Target, a PEP-CTERM protein-sorting domain-containing protein from Massilia: MMKKLAGALALGAFAVSAQAATHTFDWSFDGFYNTRYGTFEADKSASGRFVVDDVNLDGQFAASELRSFVYSGTDFMKCAPGPGEKCEVSGFSYAPGKQPNFNVSVGYFGGSTAHYLGLISIDGQAGIFEHMRMDDWWSETQFQSTEETRFSISEVSAVPEPQTYLMFGVGMLALAGMARRRASR

Starting design, a helical minibinder of 69 residues: MTKKELKEILMKNALEAIRFMRFLEKHFGIDVKISDFTDEEIKEIYEAFEKELKEEFKEEGLEEYYEKR

Structure prediction before any mutation:
């Protein structure tokens, strides 16, 4: 398919891709051992998405190549923690096809409250540490990966633009229709 | 929902607790406590929290992660 199109268009496409050459990976860990209760929780999971720039071609991505790191809907490269807050990702490295290394932490330390979440992935193992204090109650739980924990990671394709434009256009039509019906009442 | 039920939910998921407490302090101030509200008020606050959080996930293109949380 691409063999017959290796001309200037292929070179042009490659050059454009190199300028926007990012790679997006979806990852998940499913199932953790709850050390507080001594049970494996198959429904305890952690999942996210990271984006890296491919600035070298050695098949590995270093922390300097990380552009975005999303865990459970928060981008830990773009959070702006204020006083008494923590929100960071560190220790990132990824060799495609393996488990990435990273340490993600978010914390909120206010008046009578203290909350902290750490998710660490290192050397093929993972752990979640949770500390929560509200008023006079608190809990602390460490979750650990085991051989029963399922890790997966896959590269995702570029955003499907036709779906995005279609949804926008359909949404605008729906709003216009509702406004017209209200006005004609 | 009651304050007891909310506490049980938040005690199971620290990221949810952090998000909720940030939301609560954003709207009511840094010294707010869950005990400052009635169960009826907490129900309304939690519903508003979930709606705002869902909208944030949609705007980031991450709605699938909202359903998984």
């Amino acid at each position: 398919m691409m063999k017959k199109l290796a001309g200037a268009l292929a070179l042009g496409a490659f050059a454009v891709s190199a300028q926007a050459a990012t790679h997006t990976f979806d990852w998940s860990f499913d199932g953790f051992y709850n050390t507080r209760y001594g049970t494996f929780e198959a429904d305890k999971s952690a999942s996210g998405r990271f984006v890296v720039d491919d600035v070298n071609l050695d098949g590995q991505f270093a922390a300097s190549e990380l552009r975005s790191f999303v865990y459970s809907g928060t981008d830990f490269m773009k959070c702006a923690p204020g006083p008494g807050e923590k929100c960071e990702v560190s220790g990132f490295s990824y060799a495609p096809g393996k488990q990435p290394n990273f340490n993600v932490s978010v914390g909120y330390f206010g008046g009578s409250t203290a909350h902290y979440l750490g998710l660490i992935s290192i050397d093929g193992q993972a752990g979640i540490f949770e500390h929560m204090r509200m008023d006079d109650w608190w809990s602390e739980t460490q979750f650990q990966s085991t051989e029963e924990t399922r890790f997966s990671i896959s590269e995702v394709s570029a955003v499907p633009e036709p779906q995005t434009y279609l949804m926008f256009g359909v949404g605008m039509l729906a709003l216009a229709g509702m406004a017209r019906r209200r006005a004609s009442r | 929902m009651t304050k007891k039920e909310l506490k049980e939910i938040l005690m199971k998921n620290a990221l949810e607790a952090i998000r909720f407490m940030r939301f609560l302090e954003k709207h009511f101030g840094i010294d707010v406590k869950i005990s400052d509200f009635t169960d009826e008020e907490i129900k309304e606050i939690y519903e508003a929290f979930e709606k705002e959080l869902k909208e944030e996930f949609k705007e980031e293109g991450l709605e699938e992660y909202y359903e998984k949380r």

The site is a surface of β-strands and the loops between them. The target's strands present nonpolar and aromatic side chains such as Val106, Tyr108, Leu117, Met132, Met134 and Trp137, interspersed with His115 and the charged Arg49, Glu85 and Glu130. Its loops include Ser72 to Thr74 and Lys78 to Pro83. Every structure here is computed, and the effect of each replacement is inferred from the modelled interface rather than measured. The starting design, which has no reliable placement on the target, serves as the current lead until a variant improves on it.

The first variant is Lys12Glu, a charge reversal in the binder's first helix. Lys12 has no contacts we can trust, since the binder as a whole is not yet placed. Introduced into the binder, the replacement leaves predicted affinity about the same. The position of the binder stays uncertain, so we learn little about what this residue faces, and the replacement is not kept.

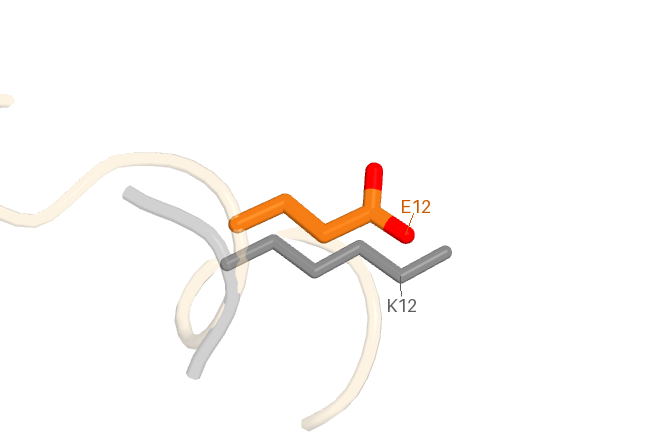
Lys12Glu, with the old side chain in gray and the new one in orange; target residues, blue in these close-ups, are too distant to be drawn here. Each close-up shows one of several predicted models, with close polar atoms joined by dashes; the text goes by what most predictions agree on, which may be fewer bonds.

Asn13Arg puts a long, positively charged side chain in the loop after the first helix, where Asn13 likewise has no known partner. The binder is predicted to bind the target much as before. Arg13 finds no consistent contact with the target, which may be why the extra reach and charge make no difference. The starting design remains the current lead.

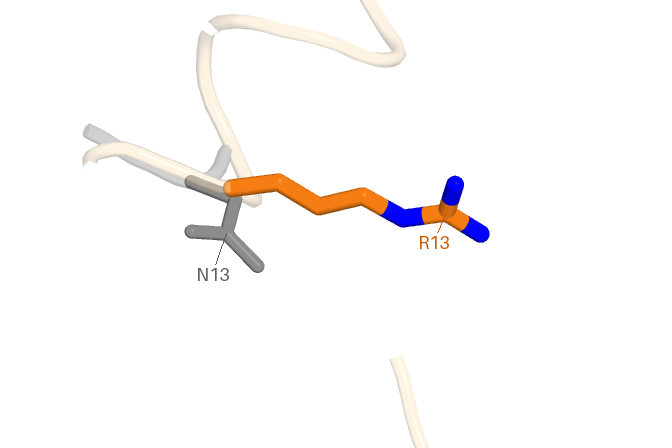
Asn13Arg, with the old binder laid onto the new pose and no target residue near enough to be drawn.

Arg19Gln removes a positive charge from the binder's second helix while keeping a polar side chain. What Arg19 touches in the starting design cannot be established. The prediction marks this variant as probably a worse binder. It has no dependable placement either, so contacts cannot explain the decline, and Arg19 stays.

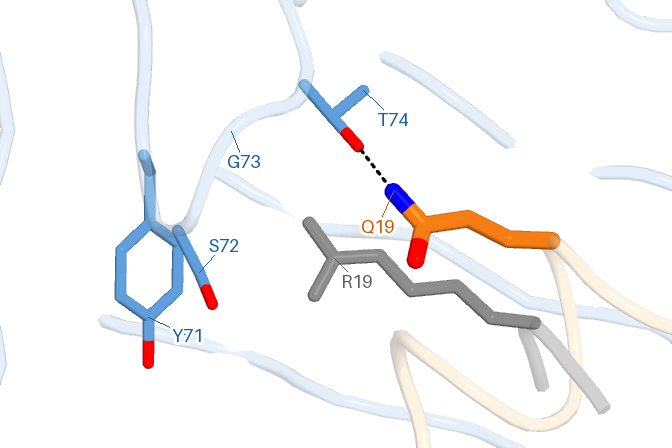
Arg19Gln, shown with target residues Tyr71, Ser72, Gly73 and Thr74.

Glu25Lys reverses a charge farther along the second helix, at another residue with no established contacts. Predicted affinity goes up, and the binder now takes a defined position. Lys25 forms a salt bridge with the target's Glu85 and donates a hydrogen bond to the backbone of Pro83. A carboxylate and a backbone carbonyl are both natural partners for lysine's ammonium group, whereas a glutamate in the same place would probably be repelled. This variant becomes the current lead, and its placement lets us read what other residues are doing.

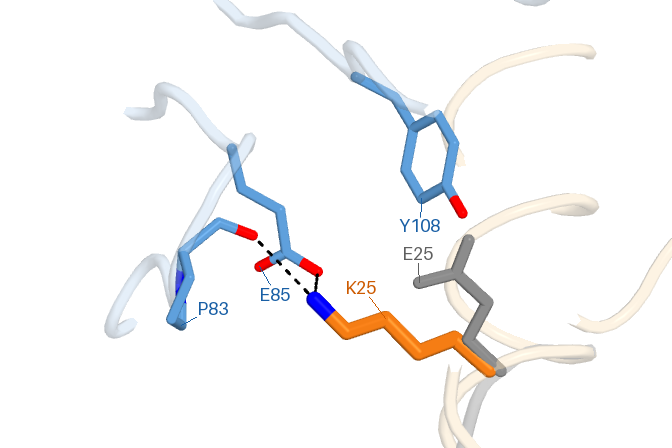
Glu25Lys beside the target's Pro83, Glu85 and Tyr108, with the old binder laid onto the new pose.

Gly61Trp exchanges the smallest residue for the largest in the loop between the binder's third and fourth helices. In the current lead, the backbone of Gly61 makes a hydrogen bond to the target's Arg49. Here the replacement lowers predicted binding, and the binder can no longer be placed with confidence. Glycine allows backbone angles that other residues adopt poorly, so tryptophan may distort the turn, or its ring may simply not fit. Gly61 is retained.

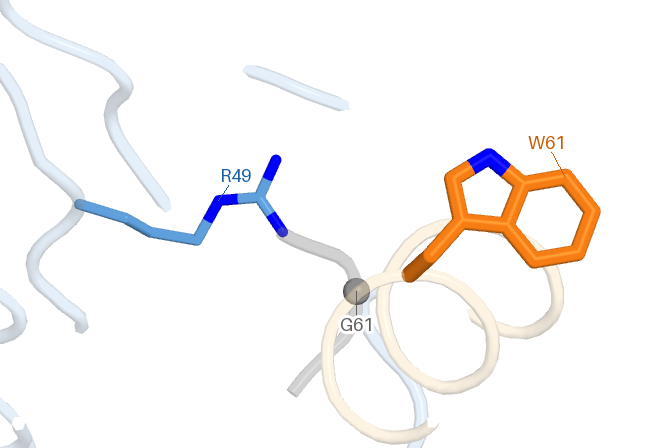
Gly61Trp near the target's Arg49, with the variant laid onto the earlier design's pose.

Arg19Asp returns to position 19, this time with a short, negative side chain. We can now see that Arg19 makes hydrogen bonds to the target's Thr74 and to the backbone of Ser72. The replacement compromises predicted affinity and leaves the binder's position unresolved. Aspartate has neither arginine's reach nor its hydrogen-bond donors. The earlier glutamine can donate, but it is shorter than arginine and uncharged, so both results fit the idea that this target loop prefers a long, positive donor. The current lead is unchanged.

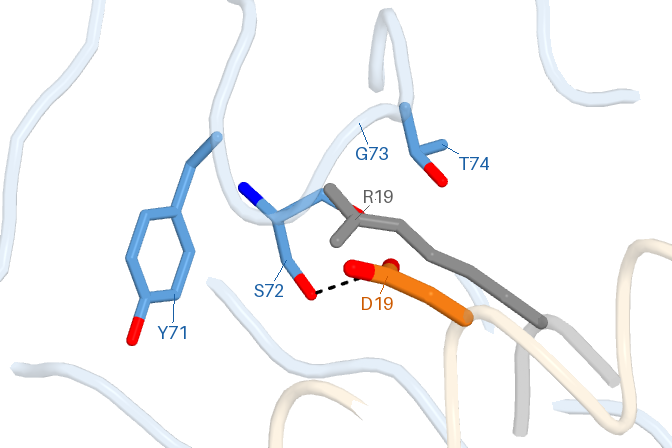
Arg19Asp, shown with the target loop from Tyr71 to Thr74.

Phe57Asn replaces an aromatic ring in the binder's third helix with a small amide. Phe57 rests against the target's Ser72 and Gly73. The variant is predicted to bind far less readily, and no reliable arrangement of the complex remains. Because glycine has no side chain, it exposes a stretch of backbone that a flat ring can cover, and asparagine probably cannot supply that surface. The ring may also help hold the binder's own helices together. The replacement is dropped.

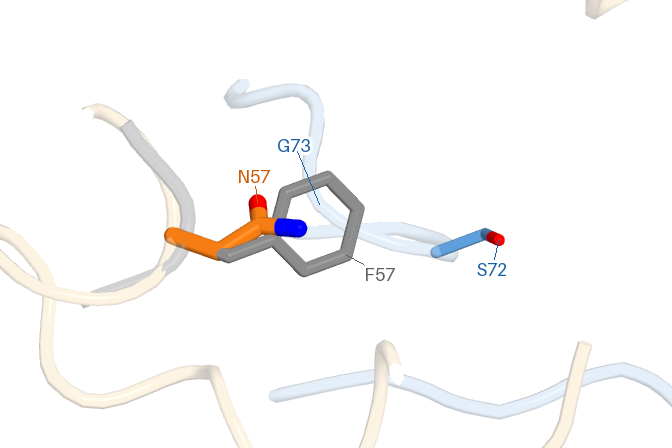
Phe57Asn near the target's Ser72 and Gly73, with the variant laid onto the earlier design's pose.

Phe28Trp enlarges an aromatic residue at the end of the second helix. Phe28 touches Leu175, Met178 and Ala179, in a hydrophobic stretch near the target's C-terminus and apart from the strands of the site. By the prediction, this is probably a neutral change. Trp28 holds no consistent contact with the target, and losing the old ones at no evident cost suggests that they contribute little. The current lead keeps its phenylalanine.

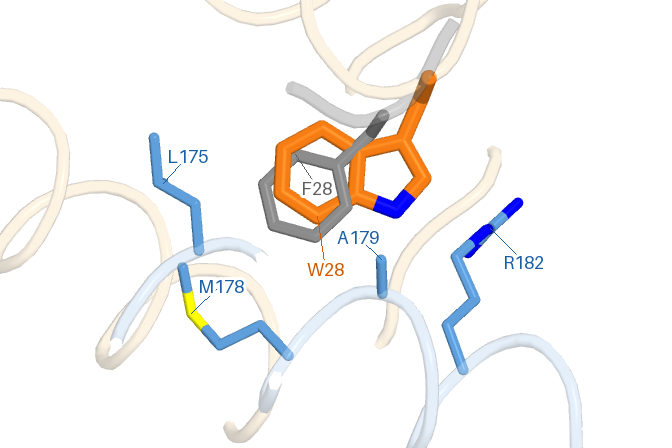
Phe28Trp, shown with target residues Leu175, Met178, Ala179 and Arg182.

Phe37Asp places a negative charge in a binder loop where Phe37 lies against the target's Arg182. Predicted affinity goes down, and the binder loses its defined position. Although aspartate could in principle pair with arginine, the model gives no evidence of such a bridge. The loss may reflect the missing contact between ring and arginine, or a role for Phe37 in the binder's own hydrophobic core, and this variant cannot separate the two. Phe37 stays.

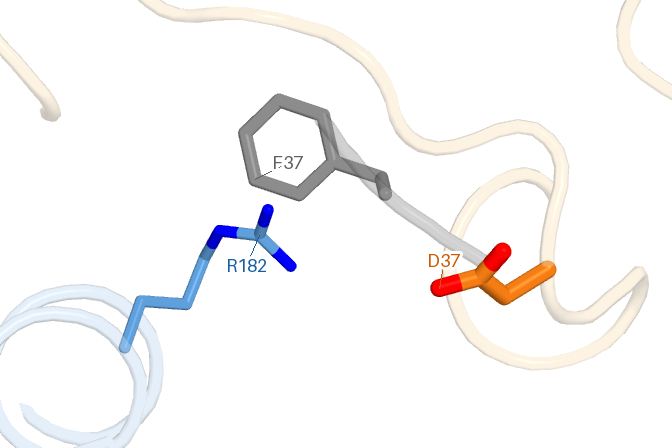
Phe37Asp near the target's Arg182, with the variant laid onto the earlier design's pose.

Ala14Ile puts a larger, branched hydrocarbon at the start of the second helix, where Ala14 touches the target's Glu130 and Met132. Here the replacement raises predicted binding by a large margin. Ile14 keeps both neighbors and also reaches His115, Tyr116, Leu117 and His131, so it spans two adjacent strands. The likely reason for the gain is that isoleucine fills space that alanine's methyl group leaves empty, burying more nonpolar surface.

The first helix gives up some contacts in the process: binder Glu8 leaves Trp137, Leu10 leaves Met134, and Met11 leaves Trp138. The new packing apparently outweighs these losses, and Ala14Ile/Glu25Lys becomes the current lead.

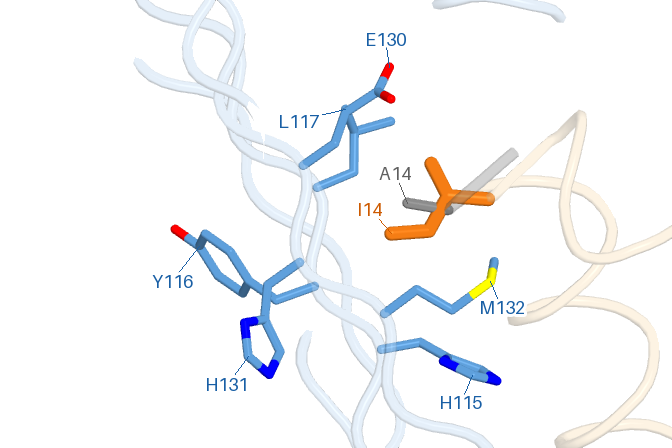
Ala14Ile, shown with target residues His115, Tyr116, Leu117, Glu130, His131 and Met132.

Met11Arg introduces a charge into the first helix, where Met11 lies against the target's Met132 and Trp137. The resulting predicted affinity is improved. The binder shifts on the target, and Arg11 now lies against Met134 and Trp137, while binder Tyr65 loses touch with Gly48 and Val70. Arginine can suit such a surface because its hydrocarbon stem packs much like methionine and its charged, flat end interacts well with aromatic rings. That is a plausible explanation, though the gain could also come from the overall shift. The replacement is carried forward, making Met11Arg/Ala14Ile/Glu25Lys the current lead.

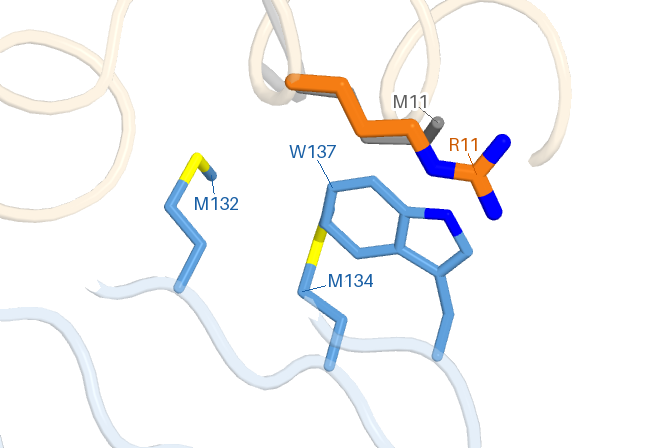
Met11Arg, shown with the target's Met132, Met134 and Trp137.

Leu10Phe adds bulk at the neighboring position, where Leu10 only grazes the target's Met132. The binder is now expected to bind the target far less readily. Phe10 does make contact with Met134, but the binder shifts again. The rigid ring may push it away from a better fit, although the contacts alone do not account for so large a loss. Gaining one contact need not improve an interface, and Leu10 is kept.

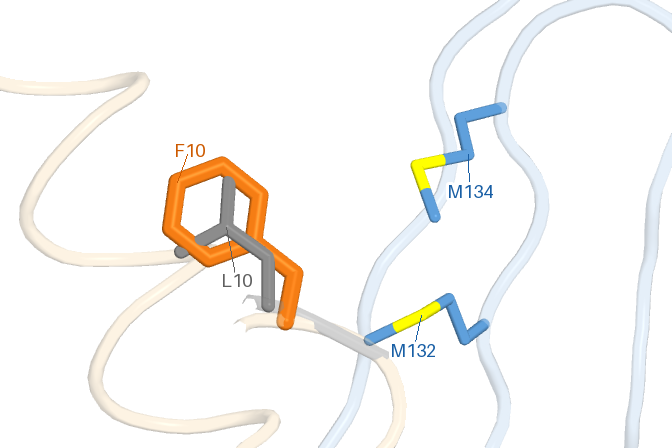
Leu10Phe beside the target's Met132 and Met134, with the old binder laid onto the new pose.

Phe57Arg tries a long, charged side chain in the third helix, where Phe57 now covers the target's Gly73. The prediction points to a much worse binder, with no trustworthy placement. Both a small polar residue and a large charged one have now fared badly here, which suggests that the position needs phenylalanine's nonpolar ring and that size alone is no substitute. The current lead stands.

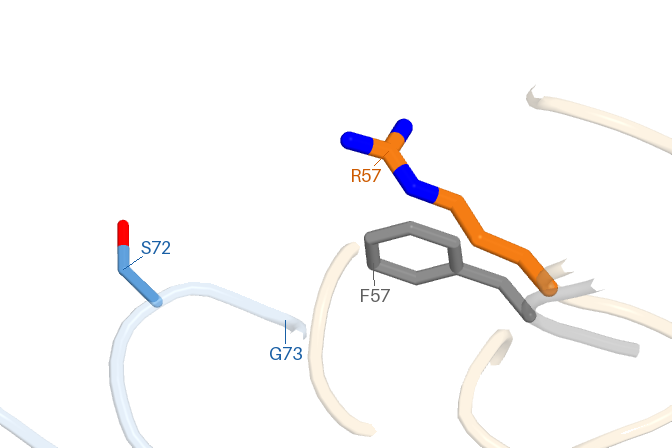
Phe57Arg, shown with the target's Ser72 and Gly73.

Ile14Asn substitutes a polar side chain of roughly similar size for the isoleucine that spans the target's His115 to Leu117 and Glu130 to Met132. Predicted affinity falls steeply. Asn14 makes hydrogen bonds to His115 and to the backbones of Tyr116 and His131, and it still touches Met132; elsewhere, binder Tyr65 regains Gly48. These bonds look attractive, but an amide must give up its bonds to water to form them, and most of isoleucine's packing is gone. Taken with the alanine result, this suggests that position 14 needs both bulk and nonpolar character. Ile14 stays.

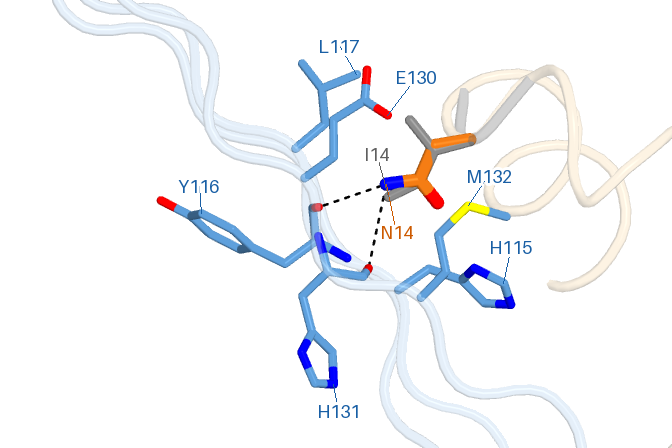
Ile14Asn, shown with target residues His115, Tyr116, Leu117, Glu130, His131 and Met132.

Met21Asn shortens a side chain in the middle of the second helix and makes it polar. Met21 lies against the target's Tyr108 and Thr113. Here the replacement keeps predicted binding about steady. Asn21 retains Tyr108 but loses Thr113, while binder Leu15 picks up a contact with Leu117. Either the Thr113 contact matters little or the new one offsets it. With no clear gain, the current lead keeps Met21.

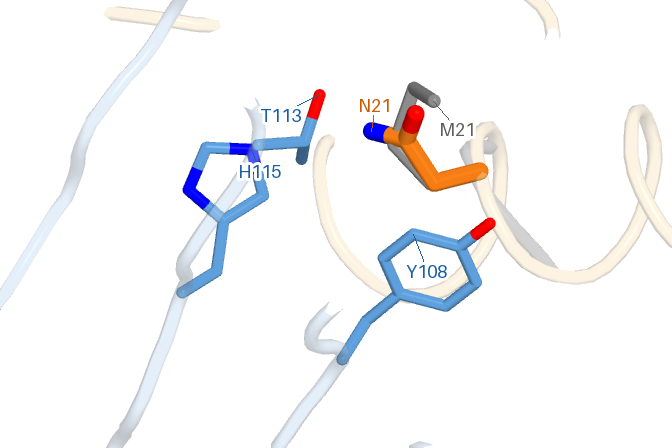
Met21Asn, shown with the target's Tyr108, Thr113 and His115.

The best design overall is Met11Arg/Ala14Ile/Glu25Lys, which has a confidently modelled interface and is predicted to bind far better than the starting design.

Final sequence: MTKKELKEILRKNILEAIRFMRFLKKHFGIDVKISDFTDEEIKEIYEAFEKELKEEFKEEGLEEYYEKR

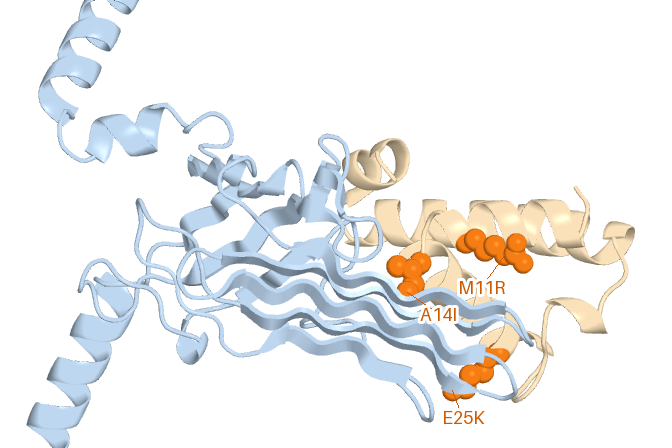
The whole final complex, with the target in pale blue, the binder in pale orange and the side chains that differ from the start as orange spheres.

For this target, the predictions favor a helix laid across the strands, with nonpolar side chains at the center of the contact. Binder position 14 does best with isoleucine, filling the space among the target's His115, Leu117 and Met132. Nearby, binder Leu15, Ala17 and Ile18 cover the target's Val106, Gly107 and His115, though they were not varied. Position 21, over Tyr108, accepts either methionine or asparagine.

Around that center, the predictions favor long, positive side chains on the binder: Lys25 for the target's Glu85 and Pro83 backbone, Arg19 for Ser72 and Thr74, and Arg11 against Met134 and Trp137. The model also shows salt bridges from binder Lys7 to Asp135, Arg22 to Glu85, and Glu64 to Arg49, none tested individually. The target's Gly73 is best covered by the ring of binder Phe57, with Leu62 and Tyr65 alongside.

The predictions argue against an acidic residue facing Glu85, a small or polar residue at binder position 14, a polar or charged one at 57, and a shorter, neutral or acidic one at 19. They also disfavor aromatic bulk at positions 10 and 61, and aspartate in place of Phe37.